Side-chain substitutions in a nanobody modelled against a DUF4936 protein

A largely helical surface that mixes small nonpolar side chains with charged ones poses a twofold chemical problem. A binder must fit closely against alanine and valine while supplying partners for the arginine and aspartate it shields from water. Such a site, on a DUF4936 domain-containing protein from Betaproteobacteria, was the target of a 114-residue nanobody (VHH). All structures and binding effects described here are model predictions, and experiments might show something different.

Target sequence: MLLNFYIYYRVAPTEAARMRAVVDAVQSALRRDTGIQGRLLRRDDDPSTWMEIYEGVTDPPRFEAALERLLAQHGFDGCLAADARRHTERFTLF

Starting nanobody sequence: QVQLQESGGGLVQAGGSLRLSCAASGSISSDNIMGWYRQAPGKQREFVAISYDGKTLYAGSVKGRFTISRDNAKNTVYLQMNSLEPEDTAVYYCNVLKGRGDYWGQGTQVTVSA

Predicted structure:
Amino acid sequence: MLLNFYIYYRVAPTEAARMRAVVDAVQSALRRDTGIQGRLLRRDDDPSTWMEIYEGVTDPPRFEAALERLLAQHGFDGCLAADARRHTERFTLF
Amino acid sequence: QVQLQESGGGLVQAGGSLRLSCAASGSISSDNIMGWYRQAPGKQREFVAISYDGKTLYAGSVKGRFTISRDNAKNTVYLQMNSLEPEDTAVYYCNVLKGRGDYWGQGTQVTVSA
């Protein structure tokens, strides 16, 4: 059974370049550590809303721990807009 | 803790060049994201260039004219600024992201005269 992660949050325009670099570095490290290639999308009609997608995760607790550690290491929280939250939605194929 | 010190700013004529340096003190690894931002009077601080994970990213307004480089042995990041324009006039800030820390230097003034 595979779990798919759809993660979204708001990014202030002044932080966008820095956040893109953070997420790219995190996703590169995740691919090396777990084999999971993430994607980064931006809402077409609201470019301040970003979505990370991670699909085919076979060990969700280990994957989530790795992701959390890498986000902290790369300074993700410092790049979020004030009062913004990182929202995680988990889906399985049915 | 990380402390950042920018240098290399000054007054230059349009079309000229400057090289900014940012020396980091404290514990910094090659994996830490380092970059340059600038702020002109009355404007928001804006992104200029970032070095991360062996990659570089530039603001569109400086691409092709500015080059970020990094000397990991010296914990120093550089910004080579060529073909300077009056619109490049600003205080330039160095930035490092490390762990949960977001570290900024005090800035160095760059003034480009017409």

Residues are numbered sequentially along each chain, not by an antibody scheme. In the starting model, binder Ile33, Tyr37, Phe47, Ile50, Tyr52 and Leu57 lay along the target helix bearing Ala17, Arg18, Ala21, Val22 and Asp24. Binder Lys55 formed a salt bridge with target Asp24, and binder Asp102 formed one with target Arg18. Each design carried one new substitution and was compared with the template, meaning the best sequence up to that point.

According to the structural model, L97Q greatly decreased binding to the target. Leu97, in the binder's CDR3, had only grazed target Arg18, Val22, His74 and Cys79, and the glutamine variant could not be placed reliably. An amide is costly to bury without hydrogen-bond partners, so it may have suited this partly nonpolar patch poorly. The starting sequence remained the template.

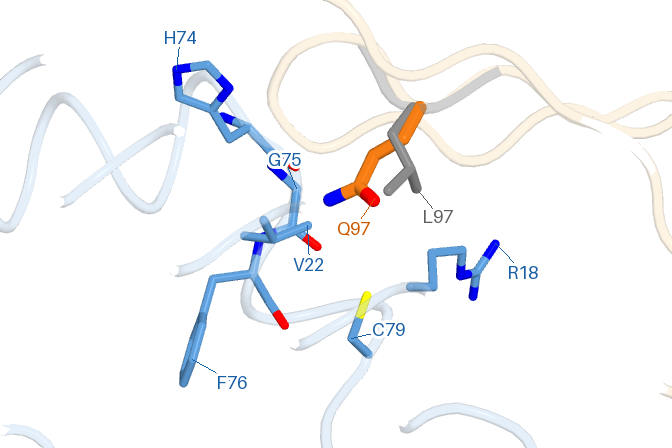
L97Q laid onto the earlier design's pose near target Arg18, Val22, His74 and Cys79, with the old side chain gray, the new one orange and target residues blue. Only one of the repeated predictions is pictured each time, with dashes for its possible hydrogen bonds; the text counts only contacts that most of the models share.

G99D was expected to leave binding essentially unchanged. In CDR3, Gly99 had formed backbone-to-backbone hydrogen bonds with target Gln73 and Gly75, whereas Asp99 formed one with target Ala72. Main-chain bonding needs no particular side chain, which may explain why the loop tolerated a change of partner. The substitution was not kept.

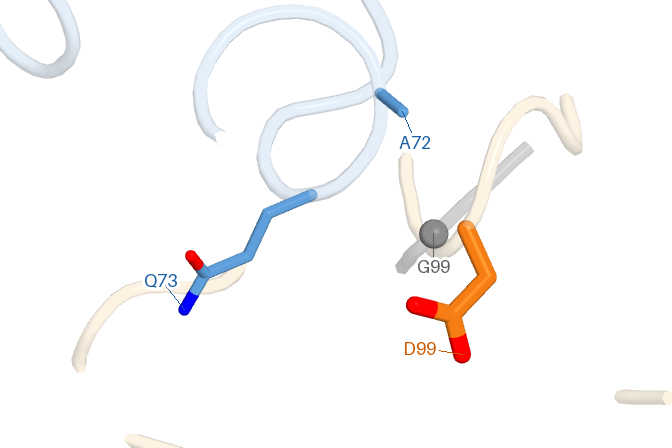
G99D beside target Ala72 and Gln73.

Relative to the template, Y52V sharply weakened the predicted association and was discarded. Tyr52 of CDR2 had packed against target Ala21 and Asp24 and hydrogen-bonded to the latter. No dependable pose emerged with valine, which is much shorter and has no hydroxyl, so it probably could perform neither role.

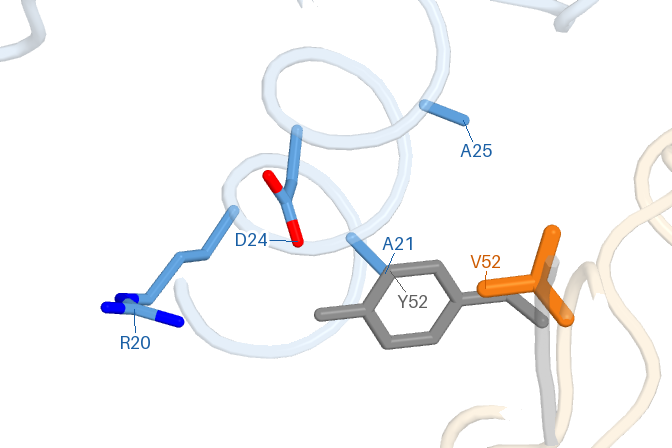
Y52V laid onto the earlier design's pose, with target Arg20, Ala21, Asp24 and Ala25.

The D53R variant showed reduced binding in the model. Asp53, also in CDR2, had sat at the edge of the interface, just brushing target Ala25, Ser28 and Arg32. Reversing its charge could have introduced repulsion from target Arg32, although the variant's placement was too uncertain to confirm this. Aspartate was retained.

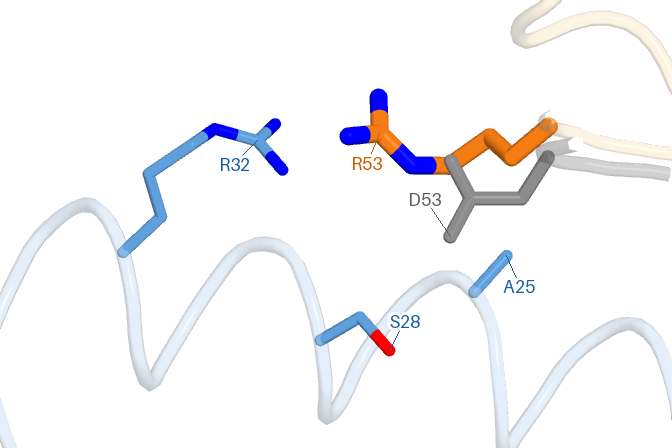
D53R with target Ala25, Ser28 and Arg32.

The model indicated that L57I decreased binding, and the template stood. Leu57 of CDR2 had rested against target Ala17, while the isoleucine variant had no well-defined position on the target. The two residues are equal in size and similarly nonpolar, which suggests that shape mattered, since isoleucine branches closer to the backbone.

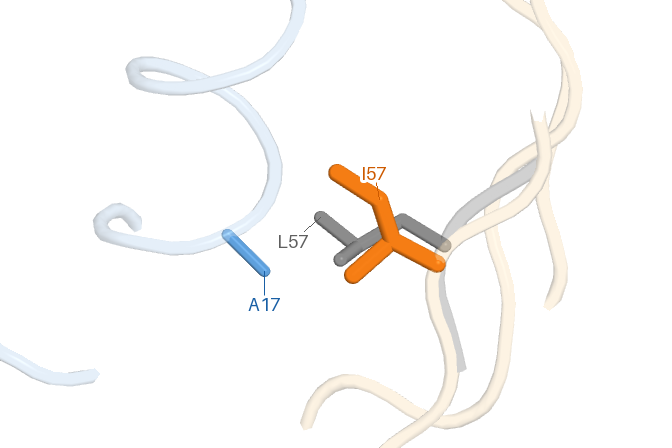
L57I next to target Ala17.

Y52P was predicted to weaken binding severely and was not adopted. Proline removed the ring that had covered target Ala21 and the hydrogen bond to target Asp24, and the complex could no longer be modelled with confidence. Its constrained backbone might also have distorted CDR2, but the valine result suggested that losing tyrosine was damaging enough.

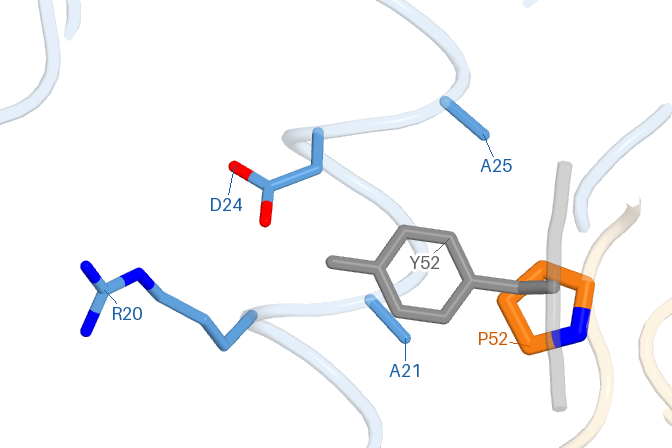
Y52P near target Arg20, Ala21, Asp24 and Ala25.

Compared with the template, N95T greatly weakened the computed association. Asn95, at the base of CDR3, had hydrogen-bonded to target Arg18, and its replacement left no credible pose. Threonine is polar too, but its hydroxyl lies nearer the backbone and may not reach a guanidinium group accessible to the asparagine amide. Asn95 stayed.

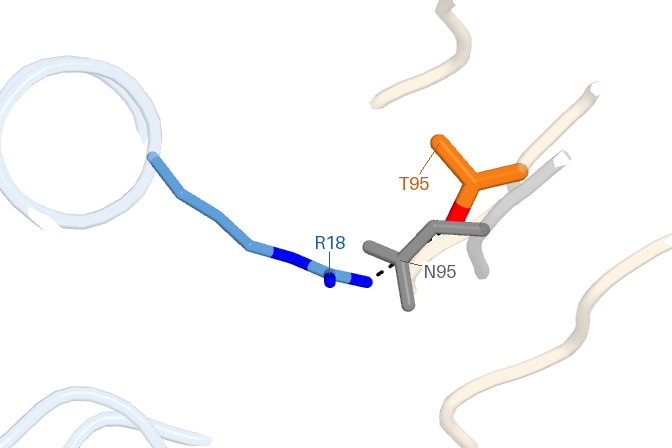
N95T with target Arg18.

The Y52H variant showed reduced predicted binding, though the loss was smaller than with valine or proline. Its binding geometry was also unresolved. Histidine keeps a flat ring that might preserve some packing on target Ala21, yet it is shorter than tyrosine and may not bond to target Asp24 in the same way. Tyr52 was kept.

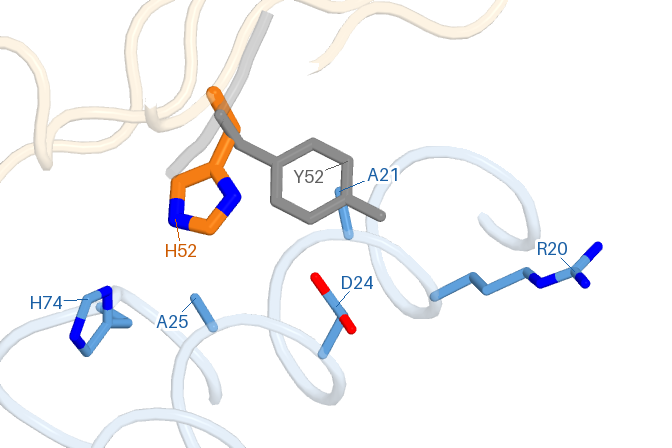
Y52H among target Arg20, Ala21, Asp24, Ala25 and His74.

According to the model, L97M decreased binding, less drastically than glutamine had. The light contacts of binder Leu97 with target Arg18, Val22, His74 and Cys79 gave way to an uncertain pose. Methionine preserves nonpolar character, but its flexible, unbranched chain may have fitted this patch less well. The template was unchanged.

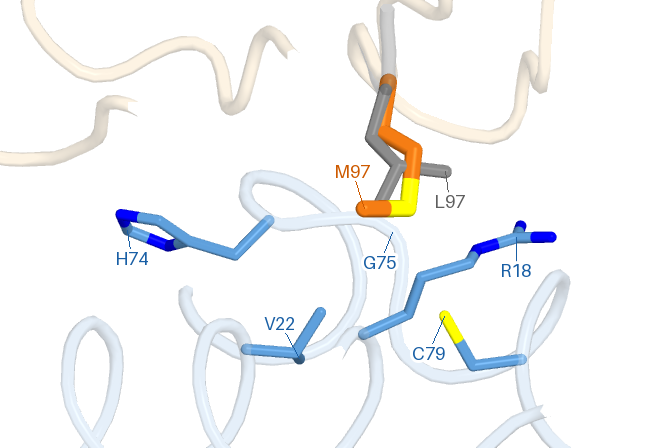
L97M with target Arg18, Val22, His74, Gly75 and Cys79.

I33F was expected to strengthen binding. In CDR1, Ile33 had packed against target Ala21 and Val22. Phe33 kept both contacts and also reached target Ala25 and His74, although binder Ile50 lost its contact with target Ala17. Small side chains leave room on a helix face, and the broad ring plausibly filled it while extending to the neighbouring histidine. This design became the template.

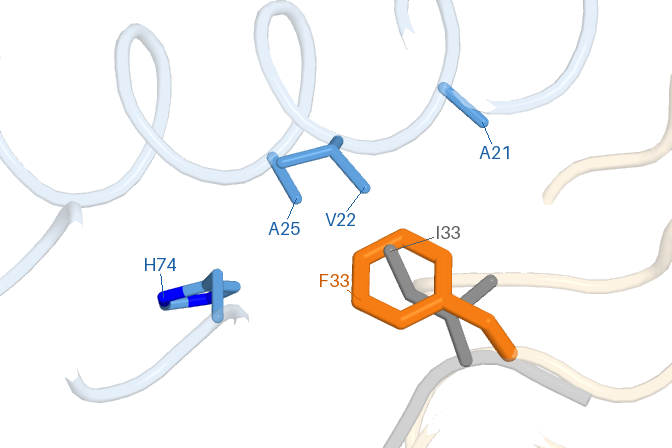
I33F against target Ala21, Val22, Ala25 and His74.

Relative to the new template, Y52T markedly weakened the predicted association and was set aside. No trustworthy pose replaced the one in which binder Tyr52 engaged target Ala21 and Asp24. Threonine offers a hydroxyl, but on a short, branched side chain. A hydroxyl alone was apparently insufficient without the reach and packing surface of the ring.

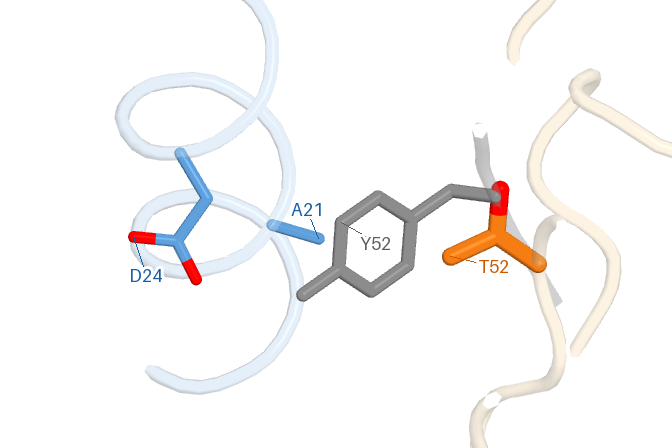
Y52T beside target Ala21 and Asp24.

The L97Y variant showed improved binding in the model. In the template, binder Leu97 had packed only against target Arg18. Tyr97 contacted target Arg18, Val22, Gly75 and Cys79, and hydrogen-bonded to the backbone of Gly75, a loop residue. The ring probably filled space that leucine had left open, while its polar tip found a main-chain partner exposed by the glycine. The template now carried I33F/L97Y.

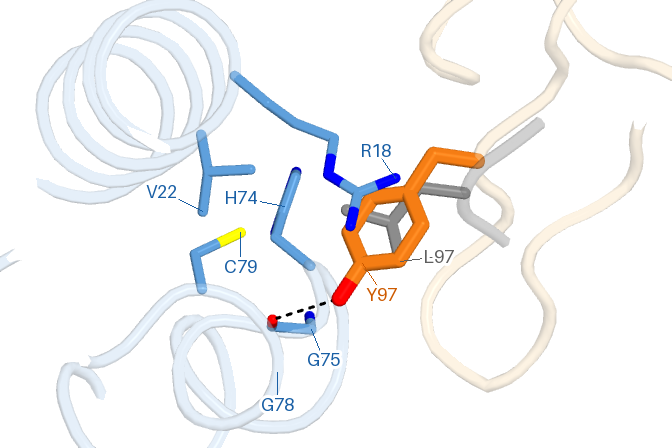
L97Y with target Arg18, Val22, His74, Gly75, Gly78 and Cys79.

The structural model indicated that L57Y greatly decreased binding. Binder Leu57 had by then been packing against target Ala17 and Arg20, and the tyrosine variant could not be positioned with any certainty. The larger ring may have crowded the helix. Together with the isoleucine result, this suggested a space suited to the size and shape of leucine, which was retained.

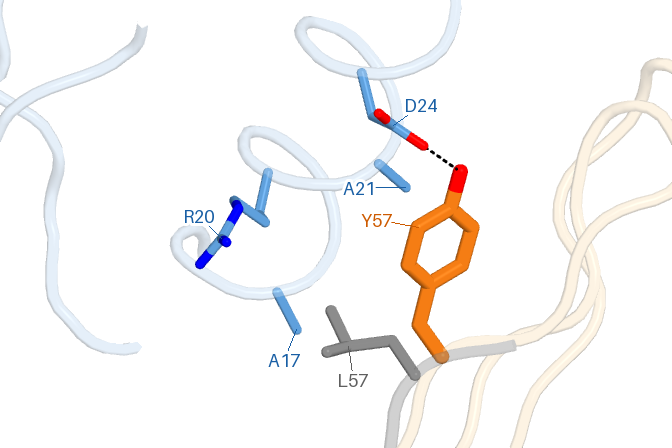
L57Y near target Ala17, Arg20, Ala21 and Asp24.

Y97S was predicted to weaken binding substantially, so Tyr97 remained. Serine is too short to span target Arg18, Val22, Gly75 and Cys79 as tyrosine had, and no reliable pose was obtained. Like glutamine at this binder position, it offered polarity with little nonpolar surface, a likely reason for both large losses.

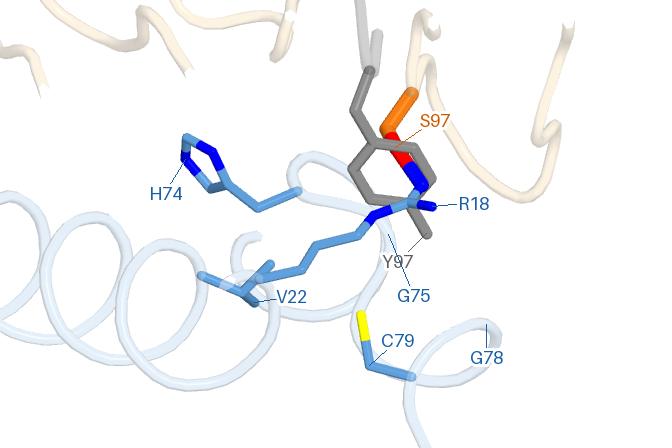
Y97S with target Arg18, Val22, His74, Gly75, Gly78 and Cys79.

Against the template, F33L weakened the modelled association. Binder Leu33 kept the contact with target Ala21 and picked up Arg18, but lost Val22, Ala25 and His74. Binder Ile50 also ceased to pack against target Ala21. Neither leucine nor the original isoleucine covered the same area as phenylalanine, which argued for ring size and shape over hydrophobicity alone. Phe33 was kept.

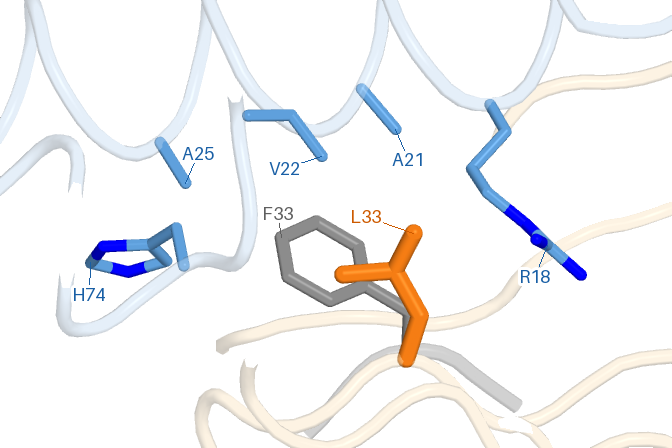
F33L with target Arg18, Ala21, Val22, Ala25 and His74.

The K98G variant showed improved predicted binding. Lys98 of CDR3 had made no persistent contact with the target. Gly98 came lightly against target Gln73, His74 and Gly75, and neighbouring binder Gly99 regained a backbone hydrogen bond with target Gln73 that the template had lacked. Removing the side chain and freeing the backbone may have let the loop settle closer. The template became I33F/L97Y/K98G.

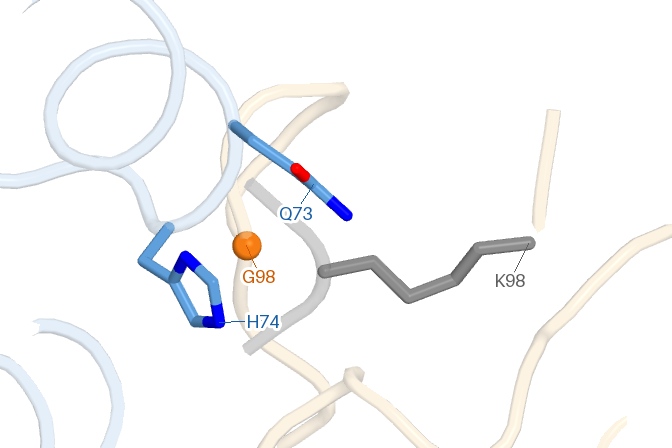
K98G beside target Gln73 and His74.

According to the model, R100K left binding largely unaffected. Neither arginine nor lysine at this CDR3 position made lasting contact with the target. Exchanging one positive side chain for another outside the contact surface presumably changed little, and the substitution was not carried forward.

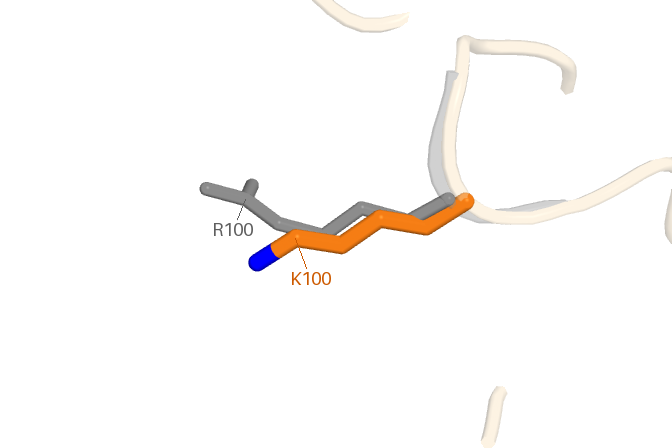
R100K, with no target residue close enough to be drawn.

Y97M was expected to weaken binding. Binder Met97 still packed against target Arg18 and Cys79, but lost Val22 and Gly75, along with the hydrogen bond to the Gly75 backbone. Binder Tyr37 gained a contact with target Arg18, which evidently did not compensate. Methionine seemed to supply only part of the ring's packing and had no hydroxyl to offer, so tyrosine stayed.

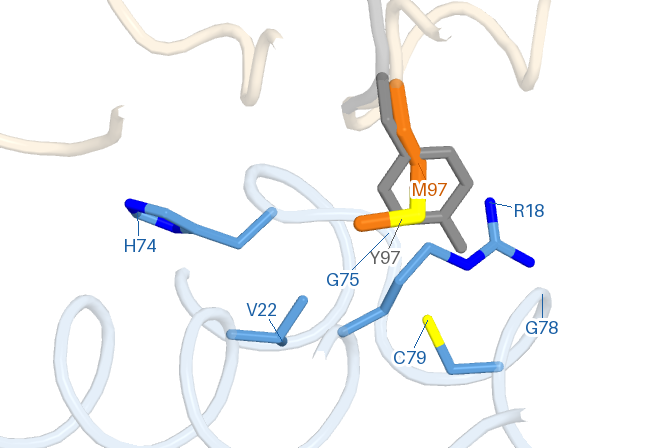
Y97M with target Arg18, Val22, His74, Gly75, Gly78 and Cys79.

Relative to the template, D31T did not appreciably alter the predicted association. Asp31 of CDR1 had hydrogen-bonded to target Gln73, whereas Thr31 made no stable contact. Adjacent binder Asn32 gained a hydrogen bond to target His74, so one polar contact may have offset the other. Asp31 was retained.

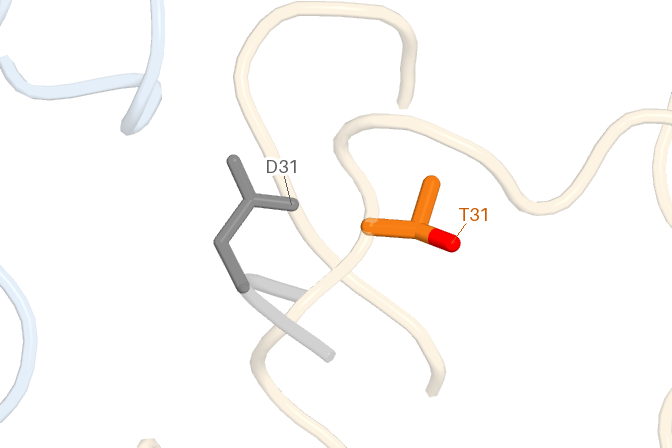
D31T, shown with the old binder laid onto the new pose and no target residue close enough to be drawn.

The best design overall was I33F/L97Y/K98G. It was predicted to bind far better than the starting nanobody, and its interface was modelled with confidence.

Final nanobody sequence: QVQLQESGGGLVQAGGSLRLSCAASGSISSDNFMGWYRQAPGKQREFVAISYDGKTLYAGSVKGRFTISRDNAKNTVYLQMNSLEPEDTAVYYCNVYGGRGDYWGQGTQVTVSA

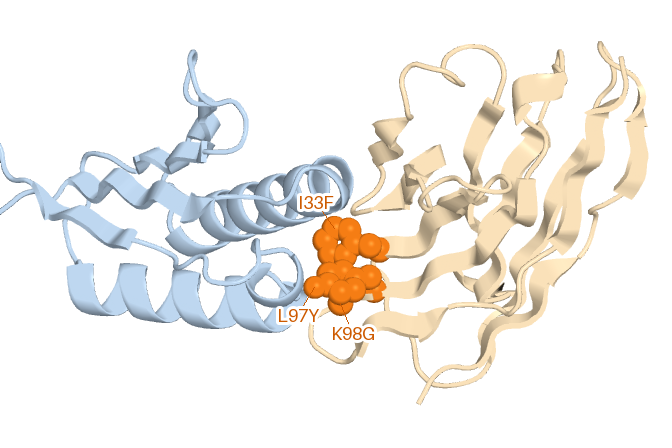
The whole final complex, with the target pale blue, the binder pale orange and the side chains that differ from the start shown as orange spheres.

Taken together, the predictions favored three aromatic residues on the binder. Phenylalanine at position 33 covered target Ala21, Val22, Ala25 and His74. Tyrosine at 52 packed on target Ala21 and hydrogen-bonded to Asp24, and tyrosine at 97 spanned target Arg18, Val22 and Cys79 while bonding to the Gly75 backbone. Against target Ala17, leucine was preferred at binder position 57, with binder Phe47 and Ile50 adding packing along the same helix.

The favored model also gave the target's charges partners, with binder Asn95 and Asp102 at Arg18 and binder Lys55 at Asp24, although of these only Asn95 was varied. Glycine was preferred to lysine at binder position 98, apparently helping the CDR3 backbone meet target Gln73, while positions 31, 99 and 100 tolerated the substitutions tried. The predictions argued against smaller or nonaromatic replacements for the three rings, especially glutamine or serine at 97 and valine, proline or threonine at 52. They also disfavored isoleucine or tyrosine at 57, threonine at 95, and arginine at 53, close to the target's own Arg32.